A binder at this site has to cover exposed aromatic rings, a phenylalanine and two tryptophans, while also accommodating the histidines and charged side chains around them. The target is an MmcQ/YjbR family DNA-binding protein from Rhodanobacteraceae, and the binder is a nanobody. Every structure and change in binding described here is predicted, not measured.

Target sequence: MVTLDRFRELAMQLPQAEEVDHFGTPSFRVRGKIFAQFSRRDDRAIFKFSLDELDVLRMSADDLFEPDPSWGKHGWTHVRIAAMEEVWVNQLLRDAWRRVTPKKLHLELESGT

Starting nanobody: ELQLVESGGGLVQAGGSLTVSCAASGSITNDDEVGWSRQAPGKERELVAEIIDGGISAYADTVKGRFTISRDNAKNTLYLQMNSLKPEDTAMYYCAANIINPRTGRVSAYWGQGTQVTVSG

Numbering is sequential along each chain and follows no antibody scheme. Each trial is compared with the baseline, the best design so far.

The first trial is T104->P in CDR3, where the threonine only grazes the target's R31. The swap is computed to be neutral and is not kept. Proline grazes R31 too, so neither side chain seems to contribute much.

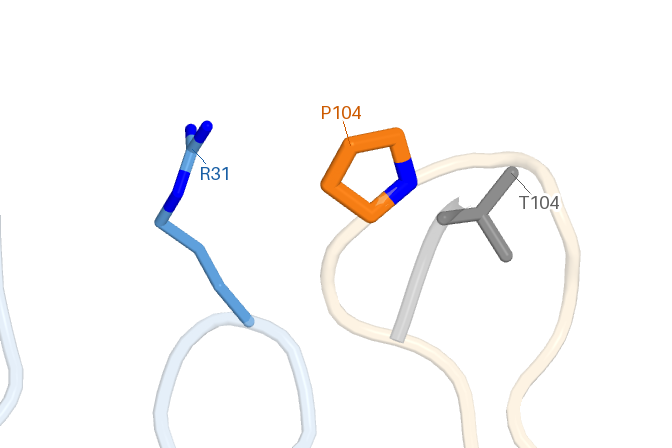
T104->P beside target R31, with the old side chain gray, the new one orange and the target blue. Here and below, any dashes link polar atoms that lie close in one sampled model; the text goes by what most predictions agree on, which may be fewer bonds.

I56->V shortens a CDR2 side chain that rests on the target's W71 and H74. Predicted binding is about the same, and isoleucine stays. Valine still reaches both rings, suggesting that the extra methyl is dispensable. Elsewhere, the binder's N98 loses its hydrogen bond to the backbone of target D21.

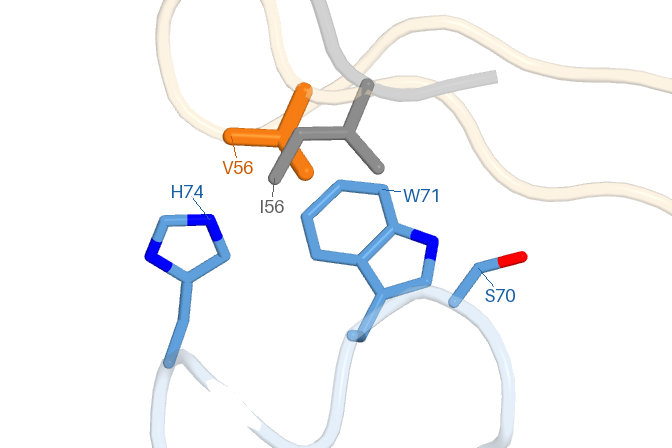
I56->V with target S70, W71 and H74.

Next comes G35->Y + I56->F + A96->Y. The binder's G35 brushes the target's F23, A96 packs against that ring, and I56 lies on target W71 and H74. The calculation strongly disfavors the combination, and it is dropped. No reliable pose emerges. Two added tyrosines may crowd F23, but this trial cannot separate the three swaps.

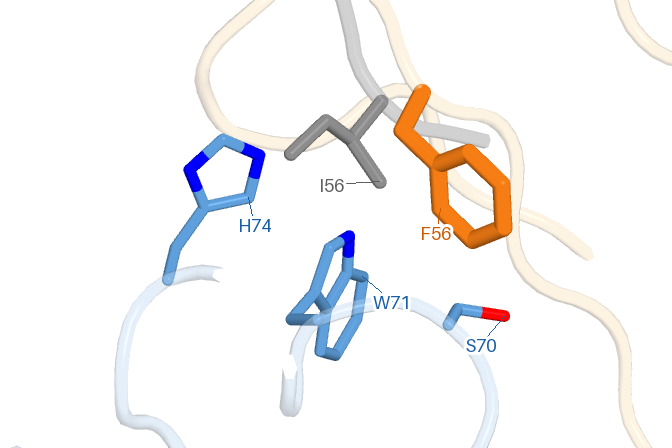
I56->F, overlaid on the baseline pose, with target S70, W71 and H74.

E33->M + I100->D + T104->Q changes CDR1 and CDR3 together. On the target, E33 forms a salt bridge with R29, hydrogen-bonds to H22 and leans on F23, while I100 skims R29 and G32, and T104 skims R31. This variant is expected to be a much weaker binder and is set aside. It cannot be placed on the target with confidence. Removing the charge that pairs with R29 is a plausible cause, though the other swaps may share the blame.

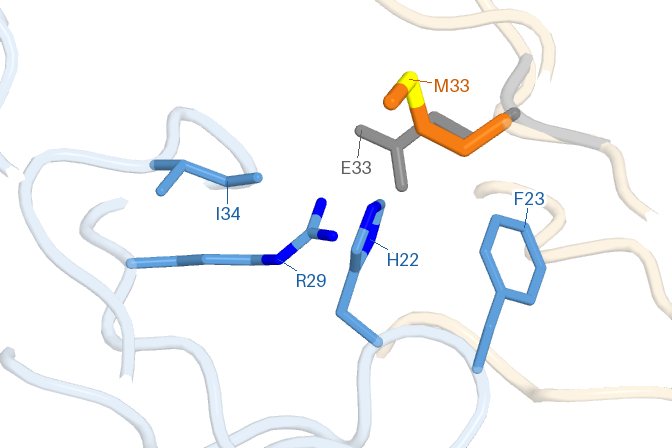
E33->M, overlaid on the baseline pose, with target H22, F23, R29 and I34.

With I56->Y, a ring replaces the isoleucine lying against target W71 and H74. The calculation has no real preference, so the baseline stands. Tyrosine keeps both contacts, the binder's L47 picks up target R40, and N98 again loses its bond to D21. Position 56 appears to tolerate a range of sizes.

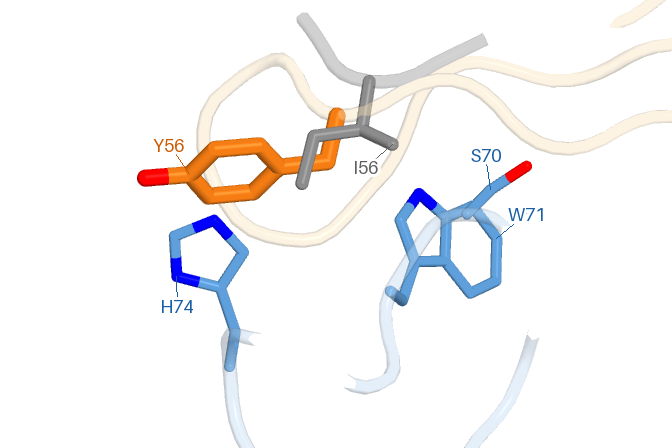
I56->Y with target S70, W71 and H74.

E33->D takes one methylene from the glutamate that engages the target's H22, F23 and R29. The swap is computed to be favorable and enters the baseline. Aspartate gives up the H22 hydrogen bond but keeps the salt bridge and the F23 contact. In CDR3, I100 now packs against target G32, and V107 gains a backbone hydrogen bond to target E18. The shorter acid may let that loop settle closer.

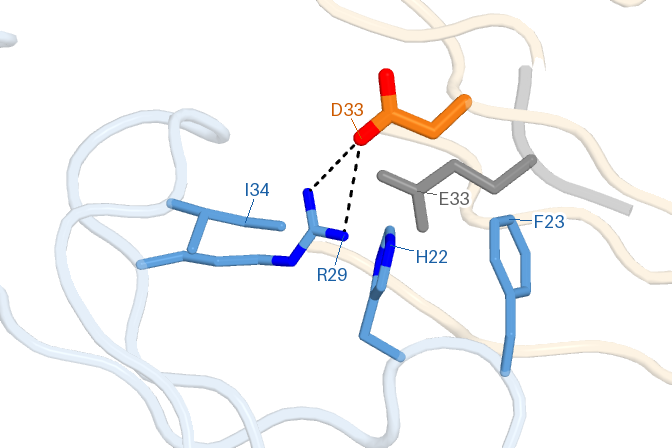
E33->D with target H22, F23, R29 and I34.

G35->Y is now tried alone, at the glycine that lightly touches target F23. It is expected to hurt badly, and glycine is retained. The variant has no dependable pose, probably because tyrosine fills space that F23 needs. This swap could be enough to explain the earlier triple that contained it.

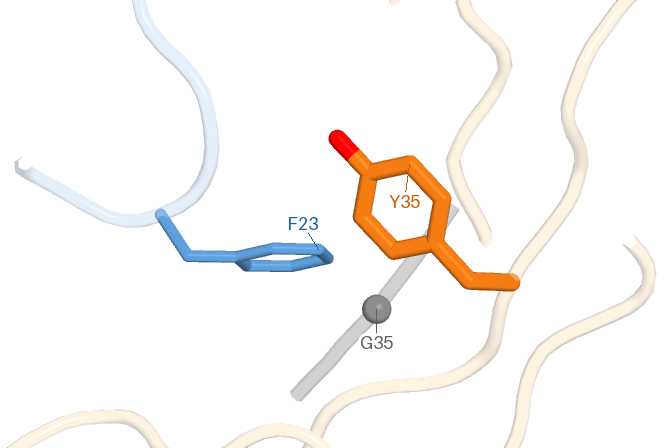
G35->Y with target F23.

A58->G removes a CDR2 methyl group that sits against the target's W71. The calculation favors it, and it is carried forward. Glycine makes only glancing contact with target S70 and W71, so the contacts do not explain the gain. Extra room or backbone freedom is a possibility.

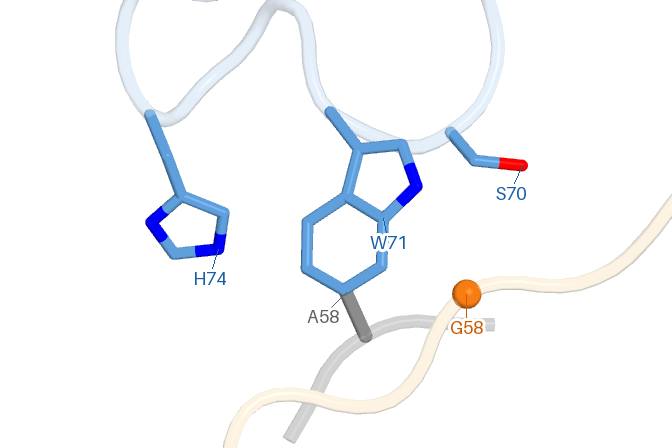
A58->G with target S70, W71 and H74.

D53->V replaces a CDR2 aspartate that forms a salt bridge with target K48 and a hydrogen bond with target W76. The change is computed to be highly unfavorable and is discarded. Valine makes no lasting contact with the target. It can neither pair with a lysine nor accept a hydrogen bond through its side chain, which likely accounts for the loss.

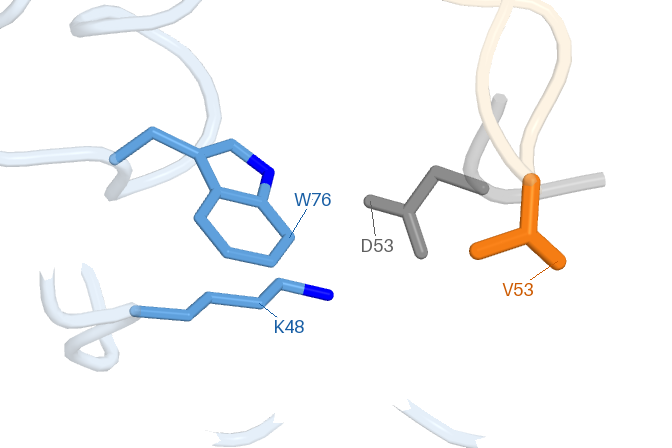
D53->V with target K48 and W76.

In CDR3, G105->Y adds a side chain to a residue whose backbone hydrogen-bonds to that of target G32. This is expected to help, and the variant becomes the baseline. The backbone bond survives, and the tyrosine lies against target R31. Arginine offers both a hydrocarbon stem and a flat head for packing, so the added contact is the likely benefit.

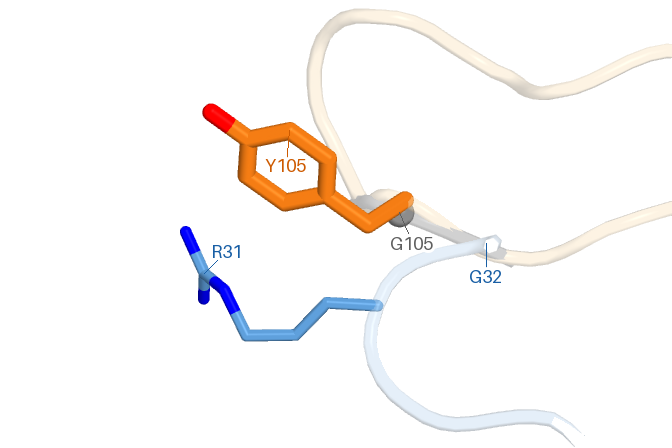
G105->Y with target R31 and G32.

I52->M + Y105->L + R106->K alters three contacting residues. I52 rests on target W71, Y105 engages target R31 and G32, and R106 forms a salt bridge with target E18. The variant is expected to be a stronger binder, and all three swaps are kept. Methionine spans the target's H22, W71 and W76, leucine preserves the tyrosine's contacts, and lysine hardly reaches E18. Broader packing by the flexible methionine may outweigh the lost salt bridge, but no swap is isolated here.

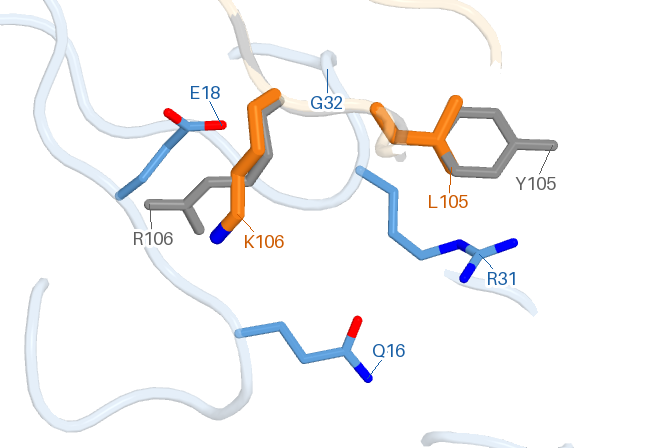
Y105->L + R106->K with target Q16, E18, R31 and G32.

E50->Y exchanges a CDR2 glutamate that hydrogen-bonds to the target's H22 and W71 and packs against F23 and W71. The swap is disfavored by the calculation, so glutamate remains. Tyrosine keeps only the W71 packing. The binder's Y59 also loses its backbone hydrogen bond to target S70, although N98 gains a bond to target R29. A carboxylate probably suits the ring nitrogens here better than another bulky ring does.

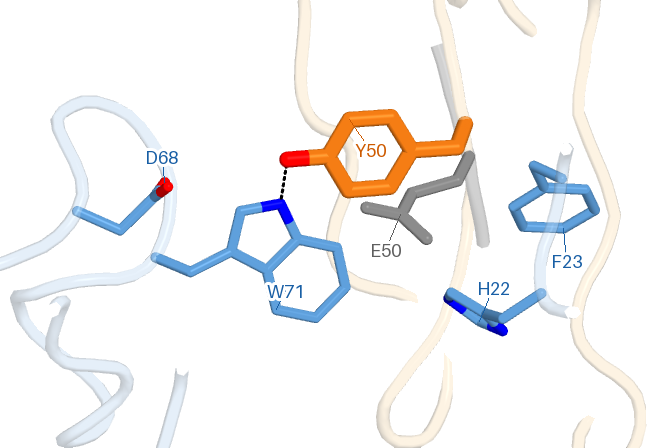
E50->Y with target H22, F23, D68 and W71.

P102->R puts a charge at a CDR3 position with no persistent target contact. No appreciable change in binding is expected, and proline stays. Arginine finds no steady partner either, which presumably explains the indifference.

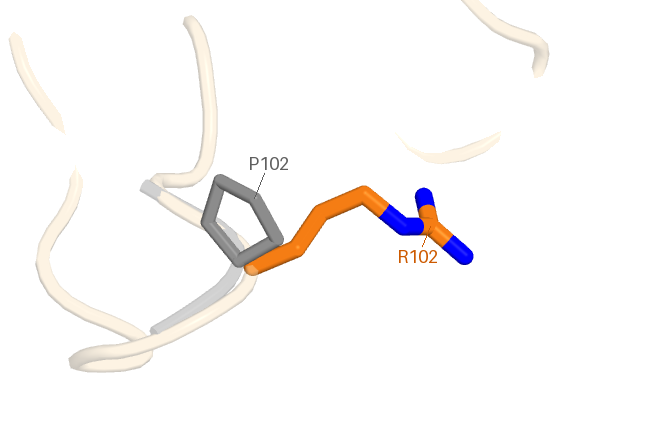
P102->R, with no target residue near enough to be drawn.

V107->Y enlarges a residue that nestles against the target's V20, R29 and G32 and makes a backbone hydrogen bond to E18. It is computed to be strongly unfavorable and is not adopted. Tyrosine keeps the packing and bonds to the G32 backbone, and the binder's K106 now rests on E18. However, the backbone bond to E18 goes, D53 loses its hold on target W76, and N98 loses a hydrogen bond to target H22. The ring may shift the whole nanobody enough to break distant contacts.

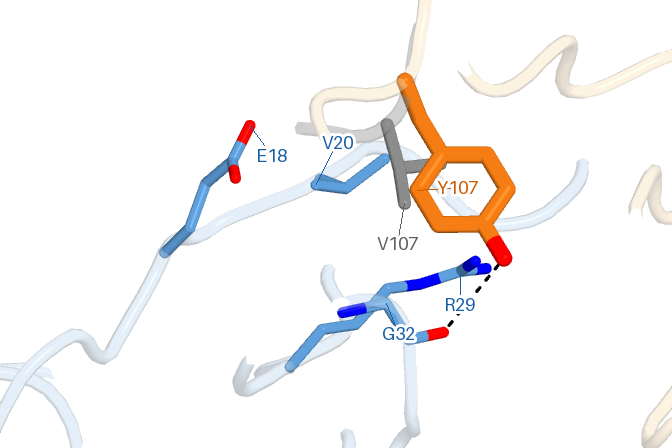
V107->Y with target E18, V20, R29 and G32.

Y59->Q changes a CDR2 residue that hydrogen-bonds to target S70 through its backbone. The calculation rates the two designs about equally, leaving the baseline unchanged. Glutamine makes the same bond, which presumably needs no particular side chain. The binder's E50 loses its hydrogen bond to target W71 at no evident net cost.

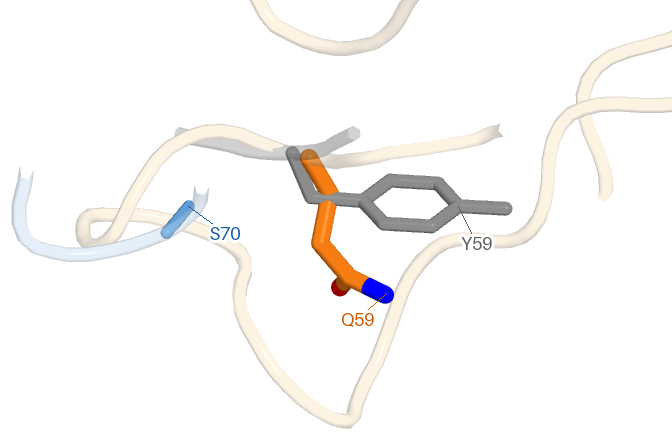
Y59->Q with target S70.

In CDR1, N30->D turns an amide with no stable target contact into an acid. The effect is computed to be negligible, and asparagine is kept. Aspartate is likewise unengaged, probably too far from the target for its charge to matter.

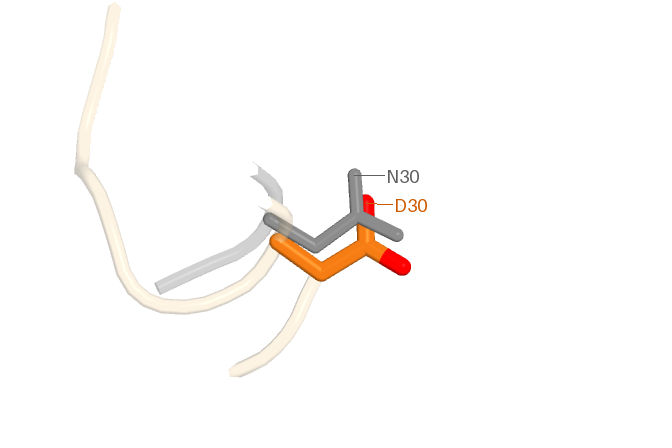
N30->D, with no target residue near enough to be drawn.

M52->F + N98->L + K106->H involves both CDR2 and CDR3. M52 touches the target's H22, W71 and W76, N98 hydrogen-bonds to target H22 and the D21 backbone, and K106 grazes target E18. Together the swaps are expected to hurt considerably, and none is kept. Phenylalanine holds both tryptophans but loses H22, as does the binder's D33. Leucine trades the asparagine's hydrogen bonds for packing on H22 and F23, while the new histidine bonds to E18. Disruption around H22 is a likely cause, though it cannot be assigned to one swap.

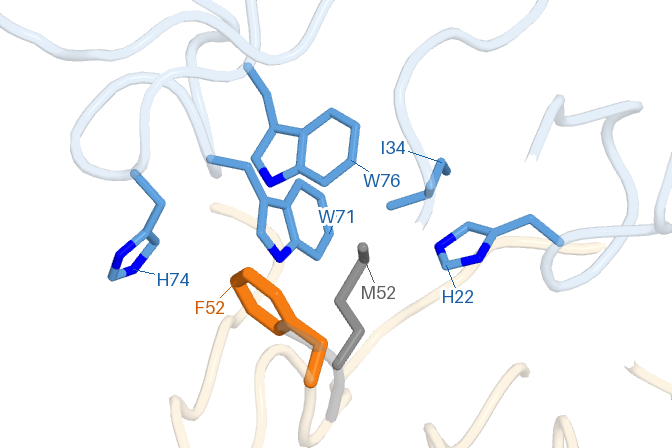
M52->F with target H22, I34, W71, H74 and W76.

The best design overall carries E33->D + I52->M + A58->G + G105->L + R106->K and is expected to be a much stronger binder than the start.

Final nanobody: ELQLVESGGGLVQAGGSLTVSCAASGSITNDDDVGWSRQAPGKERELVAEIMDGGISGYADTVKGRFTISRDNAKNTLYLQMNSLKPEDTAMYYCAANIINPRTLKVSAYWGQGTQVTVSG

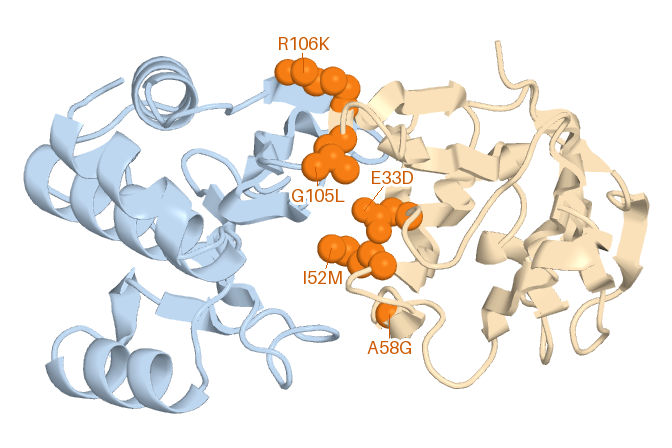
The final complex, with the target pale blue, the binder pale orange and the side chains that differ from the start as orange spheres.

Against this target, the predictions favor close packing around the aromatic rings, supported by well-placed acids. The target's F23 is enclosed by the binder's D33, L47, E50, A96 and W111, while its W71 is covered by E50, M52 and I56, with glycine preferred to alanine at nearby 58. The favored polar groups are aspartate at 33 for target R29, glutamate at 50 for target H22 and W71, and aspartate at 53 for target K48 and W76. Methionine at 52 and asparagine at 98 also look suitable, though both are tested only in combinations.

Along CDR3, the predictions favor keeping the backbone bonds to target G32 and E18, with a side chain at 105 that can lie against target R31 and a compact valine at 107. The single swaps tried at binder positions 30, 56, 59, 102 and 104 make little computed difference. What the calculation argues against is tyrosine at 35, 50 or 107, and trading the acid at 53 for a hydrophobic side chain such as valine.